Designing a nanobody against a DUF6794 domain-containing protein

The target is a DUF6794 domain-containing protein from Monoglobus pectinilyticus: MNLYSEIENIFPTLESLFSEKDLLKFKNTRIIDLYRYHFGLGTWIRNNLIYPKDSVLCDLFIENGIEQPDDMSSFIIKLFHYYVWNKI

The starting nanobody, numbered sequentially along its chain, is: QVQLVESGGGLVQAGGSLRLSCAASERTFSILAMGWFRQAPGKEREFVAAIMWSDGSTDYADSVKGRFTISRDNNKNTISLQMNSLKPEDTAVYYCAALRVAATGPRIEEYKHWGQGTQVTVSS

Structure prediction before any mutation:
Amino acid sequence: MNLYSEIENIFPTLESLFSEKDLLKFKNTRIIDLYRYHFGLGTWIRNNLIYPKDSVLCDLFIENGIEQPDDMSSFIIKLFHYYVWNKI
Amino acid sequence: QVQLVESGGGLVQAGGSLRLSCAASERTFSILAMGWFRQAPGKEREFVAAIMWSDGSTDYADSVKGRFTISRDNNKNTISLQMNSLKPEDTAVYYCAALRVAATGPRIEEYKHWGQGTQVTVSS
């Protein structure tokens, strides 16, 4: 099971958390400002996808050398931002 | 769209108690936090209490700490505010509000969904 493919599988779910207006604002956020989404989107990712017992996604991150939940959610947010840019 | 509906307001004597409820009209999987704000006549809307949806952690304004308790129903899109030891200065319109996952901070400007408000009047 591949880390990147599991992250890609969650992008439709992440997209559904945003209104169209909020998604456009997220898309237009500079990469150096993405840390601000740690508060909202990052918290959602950690509590729903990383912290749950027996999370496959968490195990895949650890297997790939990413062990801190804050780093896991940051990584996902950066990839999701790239996804949103290329989709629209 | 999230629509929020408050209930439970009314008139109560100083030292009394009142319980407010707020129901969200839609699924809350995108809600990060819900909270209560209040606005007294001639004053700006102020923070009262908030609860994080995912882990249930709470925050309170200093003026209500120890007297008010925010809670959520685990199986419903509902929060409550138990208000004890009420004082005349607690008289205000109380608003339910929600933060969604797109928020970048806890400031009042980040709350994009608001109820219509419920009046709480505390007489001496």
């Amino acid at each position: 099971m591949n880390l990147y493919s599991e992250i890609e599988n969650i992008f439709p779910t992440l997209e559904s958390l945003f209104s169209e207006k909020d998604l456009l604002k997220f898309k237009n956020t500079r990469i150096i400002d993405l840390y601000r989404y740690h508060f909202g989107l990052g918290t959602w990712i950690r509590n729903n996808l990383i912290y749950p017992k027996d999370s496959v996604l968490c195990d895949l991150f650890i297997e790939n050398g990413i062990e801190q939940p804050d780093d896991m959610s940051s990584f996902i947010i950066k990839l999701f931002h790239y996804y949103v840019w290329n989709k629209i | 769209q999230v629509q929020l509906v408050e209930s439970g307001g009314g008139l109560v004597q100083a030292g009394g108690s009142l319980r407010l409820s707020c129901a969200a009209s839609e699924r809350t999987f995108s809600i990060l936090a819900m909270g209560w704000f209040r606005q007294a006549p001639g004053k700006e809307r102020e923070f009262v209490a908030a609860i994080m949806w995912s882990d249930g952690s709470t925050d309170y304004a200093d003026s209500v700490k120890g007297r008010f308790t925010i809670s959520r129903d685990n199986n419903k899109n509902t929060i409550s505010l138990q208000m004890n030891s009420l004082k005349p200065e607690d008289t205000a319109v109380y608003y339910c509000a929600a933060l969604r996952v797109a928020a970048t901070g806890p400031r009042i400007e980040e709350y994009k969904h608001w109820g219509q408000g419920t009046q709480v009047t505390v007489s001496s």

All structures and outcomes here are computed predictions, not laboratory measurements.

Design 1. Under V101N, predicted affinity for the target goes down sharply. In the starting binder, V101 in CDR3 rests against the target's L17, L41 and W44, and forms a backbone hydrogen bond with L41. With asparagine there, the model cannot place the binder reliably, probably because a polar amide suits these hydrophobic neighbours poorly. We keep the start as the parent sequence.

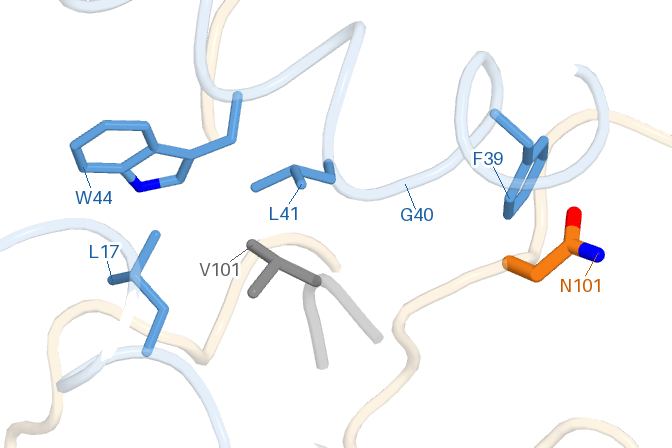
V101N placed on the parent's pose near target L17, L41 and W44, with the old side chain gray, the new one orange and target residues blue. In every panel, a dashed line is a polar contact in that particular model; the text follows the consensus of the predictions, so the two can differ.

Design 2. Introducing P106L into CDR3 greatly lowers predicted affinity. The proline lies against the target's F39, and without it no dependable complex emerges. Leucine is hydrophobic too, so what we lose may be the shape of the proline ring or its restraint on the loop.

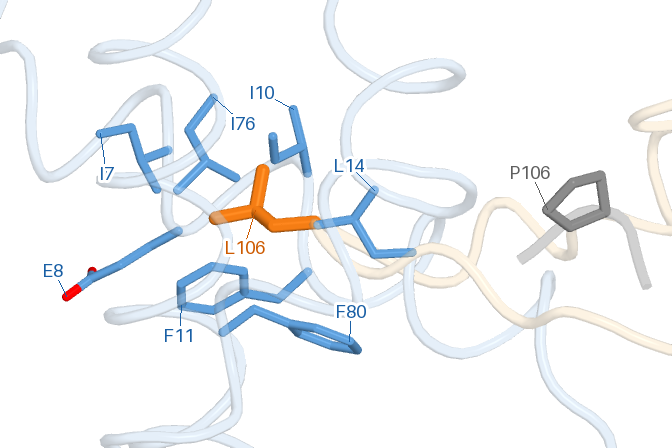
P106L placed on the parent's pose, with target F11, L14 and F80.

Design 3. The V101L variant's predicted affinity falls steeply. Leucine should suit the target's L17, L41 and W44 chemically, yet the binder's position becomes uncertain. We can infer that shape matters here, since leucine is longer than valine and branches farther from the backbone.

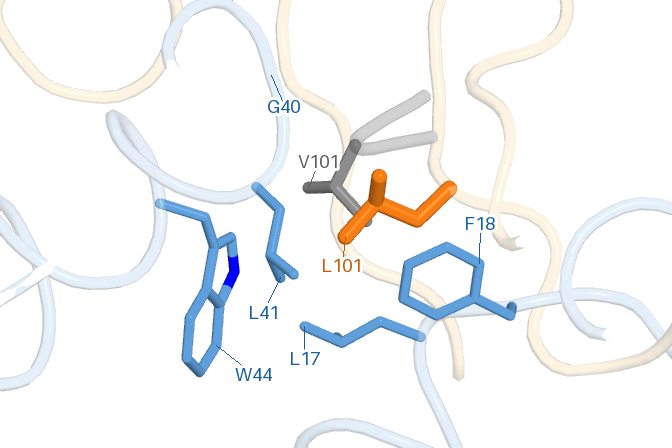
V101L placed on the parent's pose, with target L17, L41 and W44.

Design 4. Under L32H, S54D and R100S together, predicted affinity goes up. In CDR1, H32 keeps leucine's packing against the target's F39, G40 and T43, and its polar ring adds a hydrogen bond to the F39 backbone. In CDR2, D54 keeps serine's hydrogen bond to the target's N47 but loses the packing there. In CDR3, R100 only grazes the target's L17, whereas S100 hydrogen bonds to its D22.

Elsewhere, binder T28 and S30 gain backbone hydrogen bonds to target S19 and L17, respectively. Binder F29 gives up its packing on L17 and its bond to W44, and binder A103 loses its backbone bond to G40. We cannot credit any single replacement, and all three enter the parent sequence.

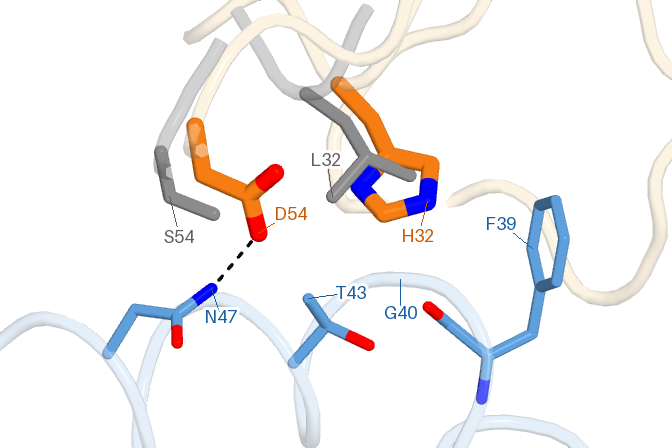
L32H and S54D, with target F39, G40, T43 and N47.

Design 5. Introducing V101N into this new parent sequence lowers predicted affinity drastically. Valine still sits against the target's L17 and W44, and asparagine again leaves the complex unresolved. The changes around it evidently do not make a polar side chain acceptable.

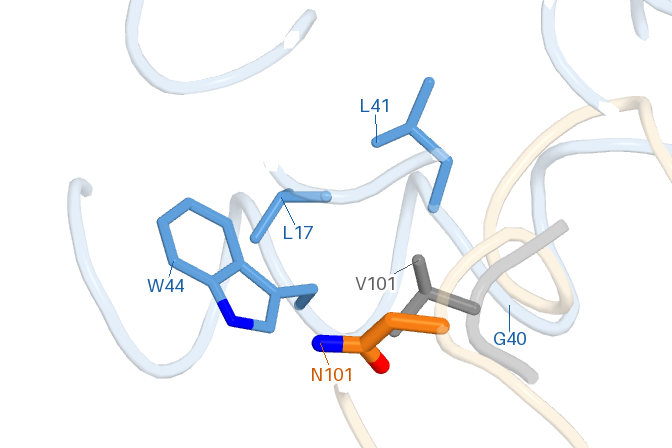
V101N placed on the parent's pose, with target L17, G40, L41 and W44.

Design 6. With T28G, F29Q and S30F in CDR1, the variant's predicted affinity is roughly maintained. G28 loses the backbone bond to the target's S19, and Q29, like phenylalanine, makes only glancing contact. F30 still leans on the target's L17 but no longer hydrogen bonds to it, while binder A103 regains its bond to G40. This stretch seems fairly tolerant, but we leave the parent sequence unchanged.

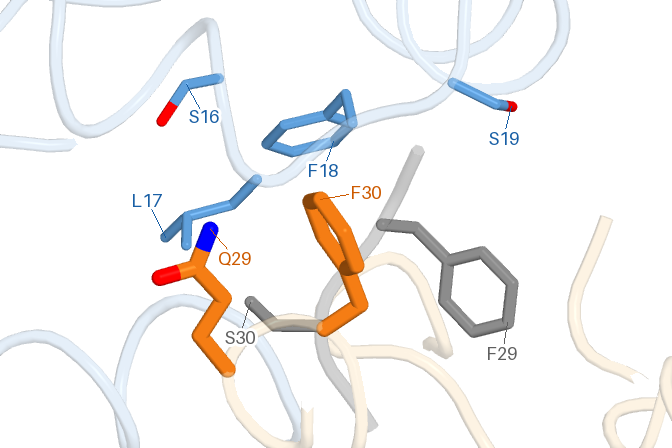
S30F and F29Q, with target S16, L17, F18 and S19.

Design 7. Under F29W, A102R and G105E, predicted affinity goes far down. In the parent sequence, A102 nestles against the target's F18 and D22, G105 skims its F39, and F29 is peripheral. The variant has no trustworthy binding mode. Long, charged side chains may crowd CDR3, though we cannot separate the three effects.

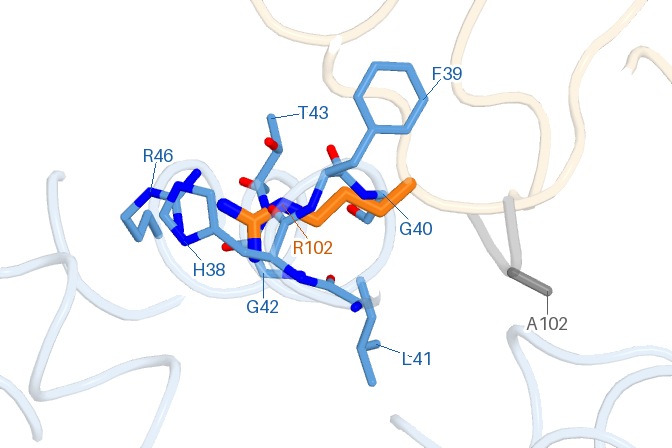
A102R placed on the parent's pose, with target Y37, F39 and L41.

Design 8. Introducing A103K, G105D and P106I lowers predicted affinity severely. All three CDR3 positions lie by the target's F39, with A103 and P106 packed against it, and the variant fails to settle into a clear position. Added bulk, charge beside an aromatic ring and loss of the proline are all plausible causes.

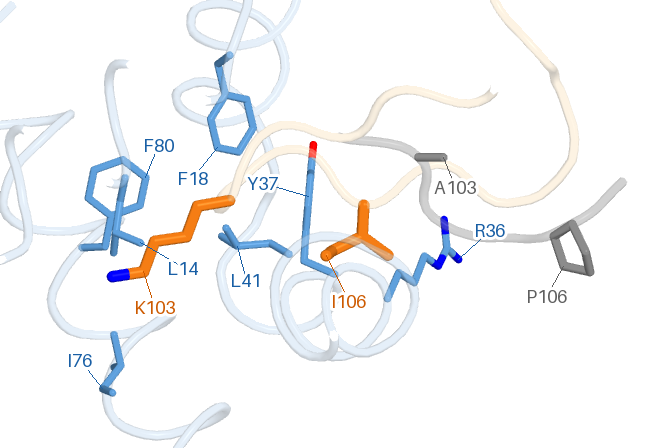
P106I and A103K placed on the parent's pose, with target F18, Y37 and L41.

Design 9. The V101T variant's predicted affinity drops a long way. Threonine has nearly valine's shape, with a hydroxyl in place of one methyl, yet the model cannot dock it convincingly. Alongside the leucine result, this suggests that the target's L17 and W44 call for both the right shape and a nonpolar surface.

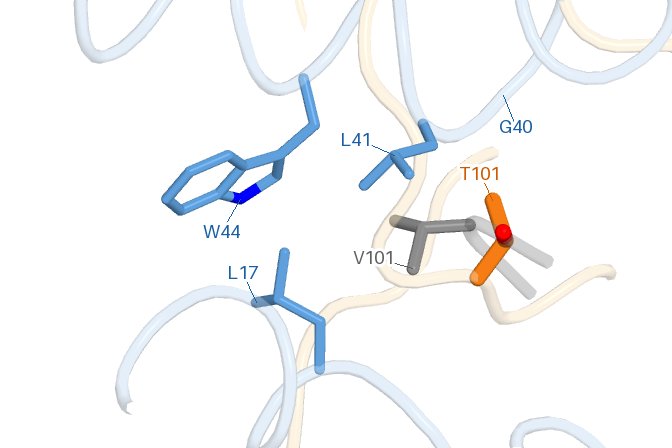
V101T placed on the parent's pose, with target L17, L41 and W44.

Design 10. Under A102F, predicted affinity goes down heavily. Phenylalanine contacts the target's F18 and D22, just as alanine does. Binder A103 recovers its bond to G40, but binder T28 and S30 lose their backbone bonds to S19 and L17. The ring may nudge CDR1 out of place, although design 6 loses the same bonds at no clear cost, so the contacts do not fully explain the drop.

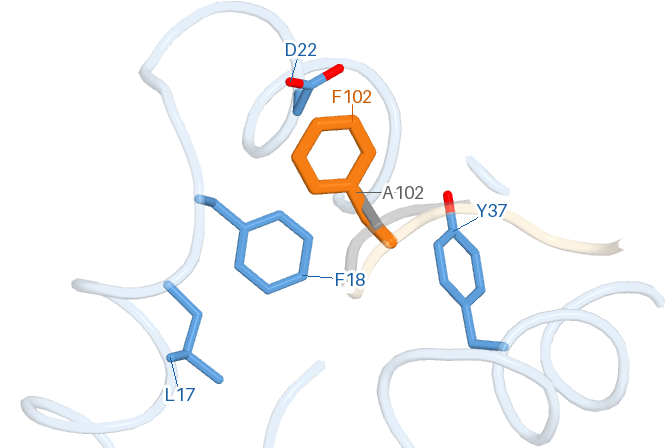
A102F, with target L17, F18, D22 and Y37.

Design 11. Introducing F29W alone raises predicted affinity. Tryptophan, like phenylalanine, only brushes the target around L17 and S19. Binder A103 regains its bond to G40, T28 loses its bond to S19, and binder K112 comes near the target's like-charged K25. These shifts offer no clear explanation for the gain. W29 joins the parent sequence, and the two CDR3 replacements become the likelier cause of the drop in design 7.

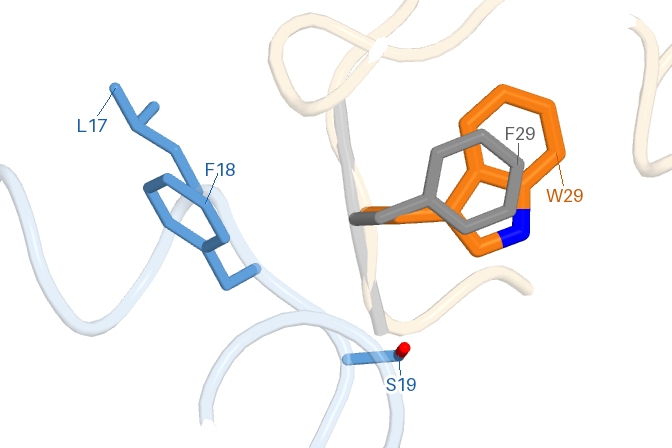
F29W, with target L17, F18 and S19.

Design 12. The M52Y variant's predicted affinity increases. Methionine at this CDR2 position has no lasting contact with the target, whereas tyrosine reaches its F39. Binder D54 also gains packing against T43, while A103 loses its bond to G40. Bringing a rigid aromatic ring against F39 plausibly accounts for the improvement, and we carry Y52 forward.

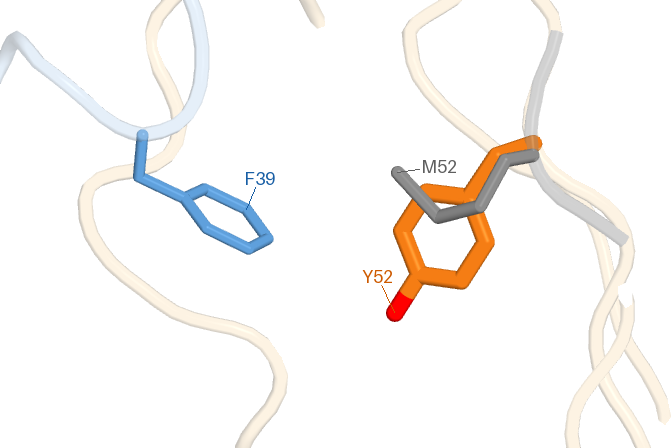
M52Y, with target F39.

Design 13. Under T104G, predicted affinity goes down. Threonine in CDR3 fits against the target's R36 and Y37, while glycine makes only faint contact with R36 and F39. Binder D54 also shifts its packing from T43 to N47. Removing the side chain probably costs useful contact surface and may loosen the loop.

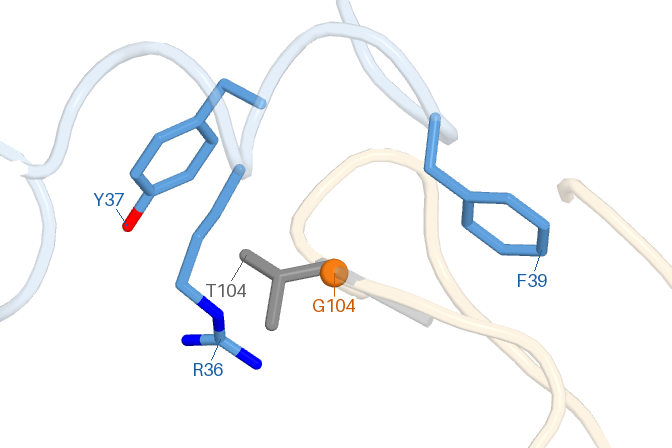
T104G, with target R36, Y37 and F39.

Design 14. Introducing W29F, S30L and L99Y lowers predicted affinity by a wide margin, and the binder's placement becomes unreliable. These replacements undo the favourable tryptophan, alter a residue whose backbone bonds to the target's L17, and enlarge a CDR3 leucine resting on its F39. Crowding by Y99 is possible, but it is not tested alone.

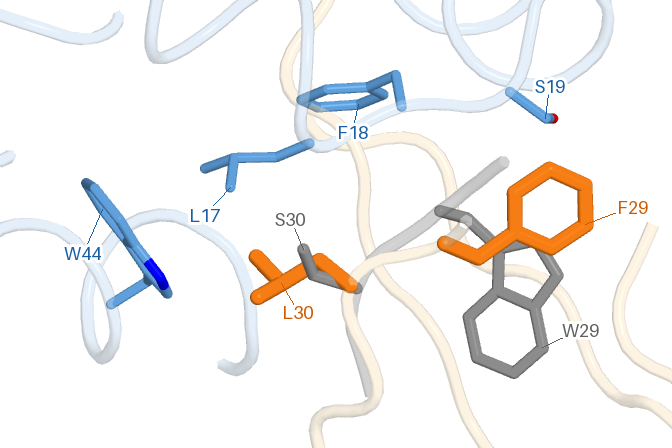
W29F and S30L placed on the parent's pose, with target L17, F18, S19 and W44.

Design 15. With T28K, V101Y and P106D, the variant's predicted affinity decreases steeply, and no credible complex forms. T28 sits at the fringe of the interface, but V101 packs against the target's L17 and W44, and P106 against its F39. Those two positions are the likelier causes, given how their single replacements fare.

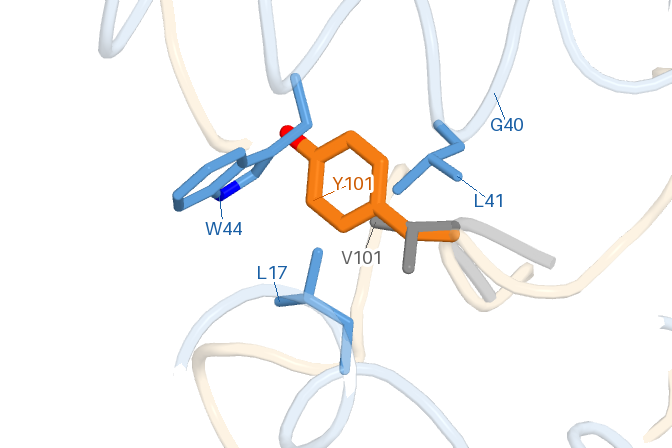
V101Y, with target L17, G40, L41 and W44.

Design 16. Under A103L, predicted affinity goes down sharply. Alanine sits against the target's F39, and with leucine the model finds no convincing arrangement. Since the replacement is also hydrophobic, the likely problem is a lack of room, which would fit the lysine in design 8 too.

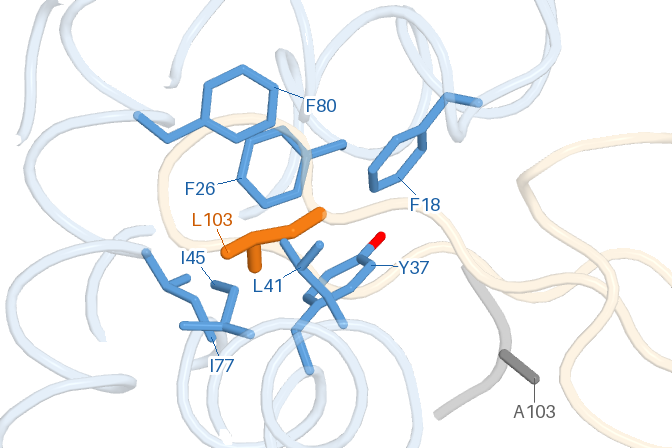
A103L placed on the parent's pose, with target F18, Y37 and L41.

Design 17. Introducing S30G keeps predicted affinity about where it is. Glycine preserves the hydrogen bond to the target's L17, as we might expect for a bond between backbones. Binder V101 gains packing against L41, while Y52 loses contact with F39. The serine side chain appears dispensable, but with no clear gain we keep the parent sequence.

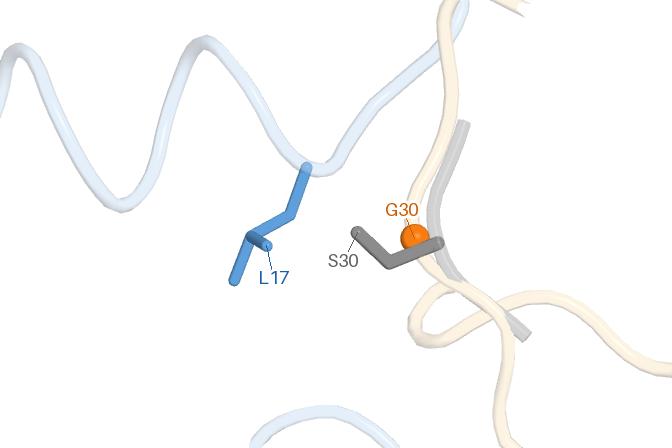
S30G, with target L17.

The best overall is design 12, carrying F29W, L32H, M52Y, S54D and R100S. Its predicted affinity is far above that of the start, and its interface is modelled with confidence. Its sequence is: QVQLVESGGGLVQAGGSLRLSCAASERTWSIHAMGWFRQAPGKEREFVAAIYWDDGSTDYADSVKGRFTISRDNNKNTISLQMNSLKPEDTAVYYCAALSVAATGPRIEEYKHWGQGTQVTVSS

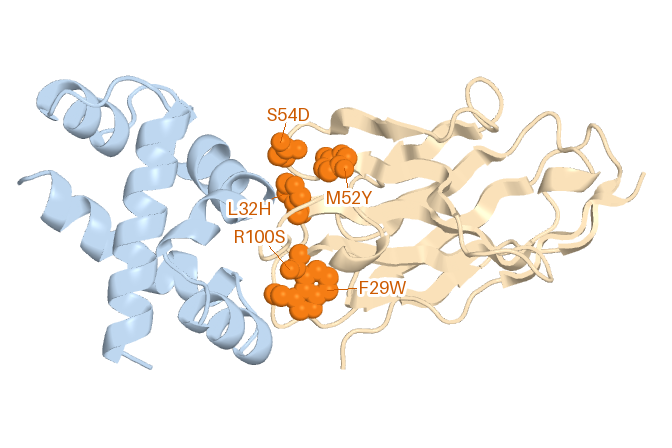
The whole final complex, with the target pale blue, the binder pale orange and side chains that differ from the start as orange spheres.

So what does this target want? The predictions favour a compact CDR3 that fits closely against a largely hydrophobic surface. Position 101 calls for valine, packed against the target's L17 and W44 and backbone-bonded to its L41. Position 102 favours a small alanine by the target's F18 and D22, and position 104 a side chain such as threonine against R36 and Y37.

The target's F39 is the other centre of the interface. The predictions favour surrounding it with the binder's L99, a small A103, the P106 ring, an aromatic Y52 and an H32 that also hydrogen bonds to its backbone. At the edges, binder position 54 keeps a hydrogen bond to the target's N47, position 30 bonds to L17 through its backbone, and position 29 favours tryptophan despite little direct contact.

The predictions argue against polar or larger residues at 101, bulk at 102 and 103, glycine at 104 and loss of the proline at 106. Charged replacements within this stretch of CDR3 also fare badly, though they appear only in combinations. The room for predicted improvement lies mainly in the CDR1 and CDR2 positions around that core.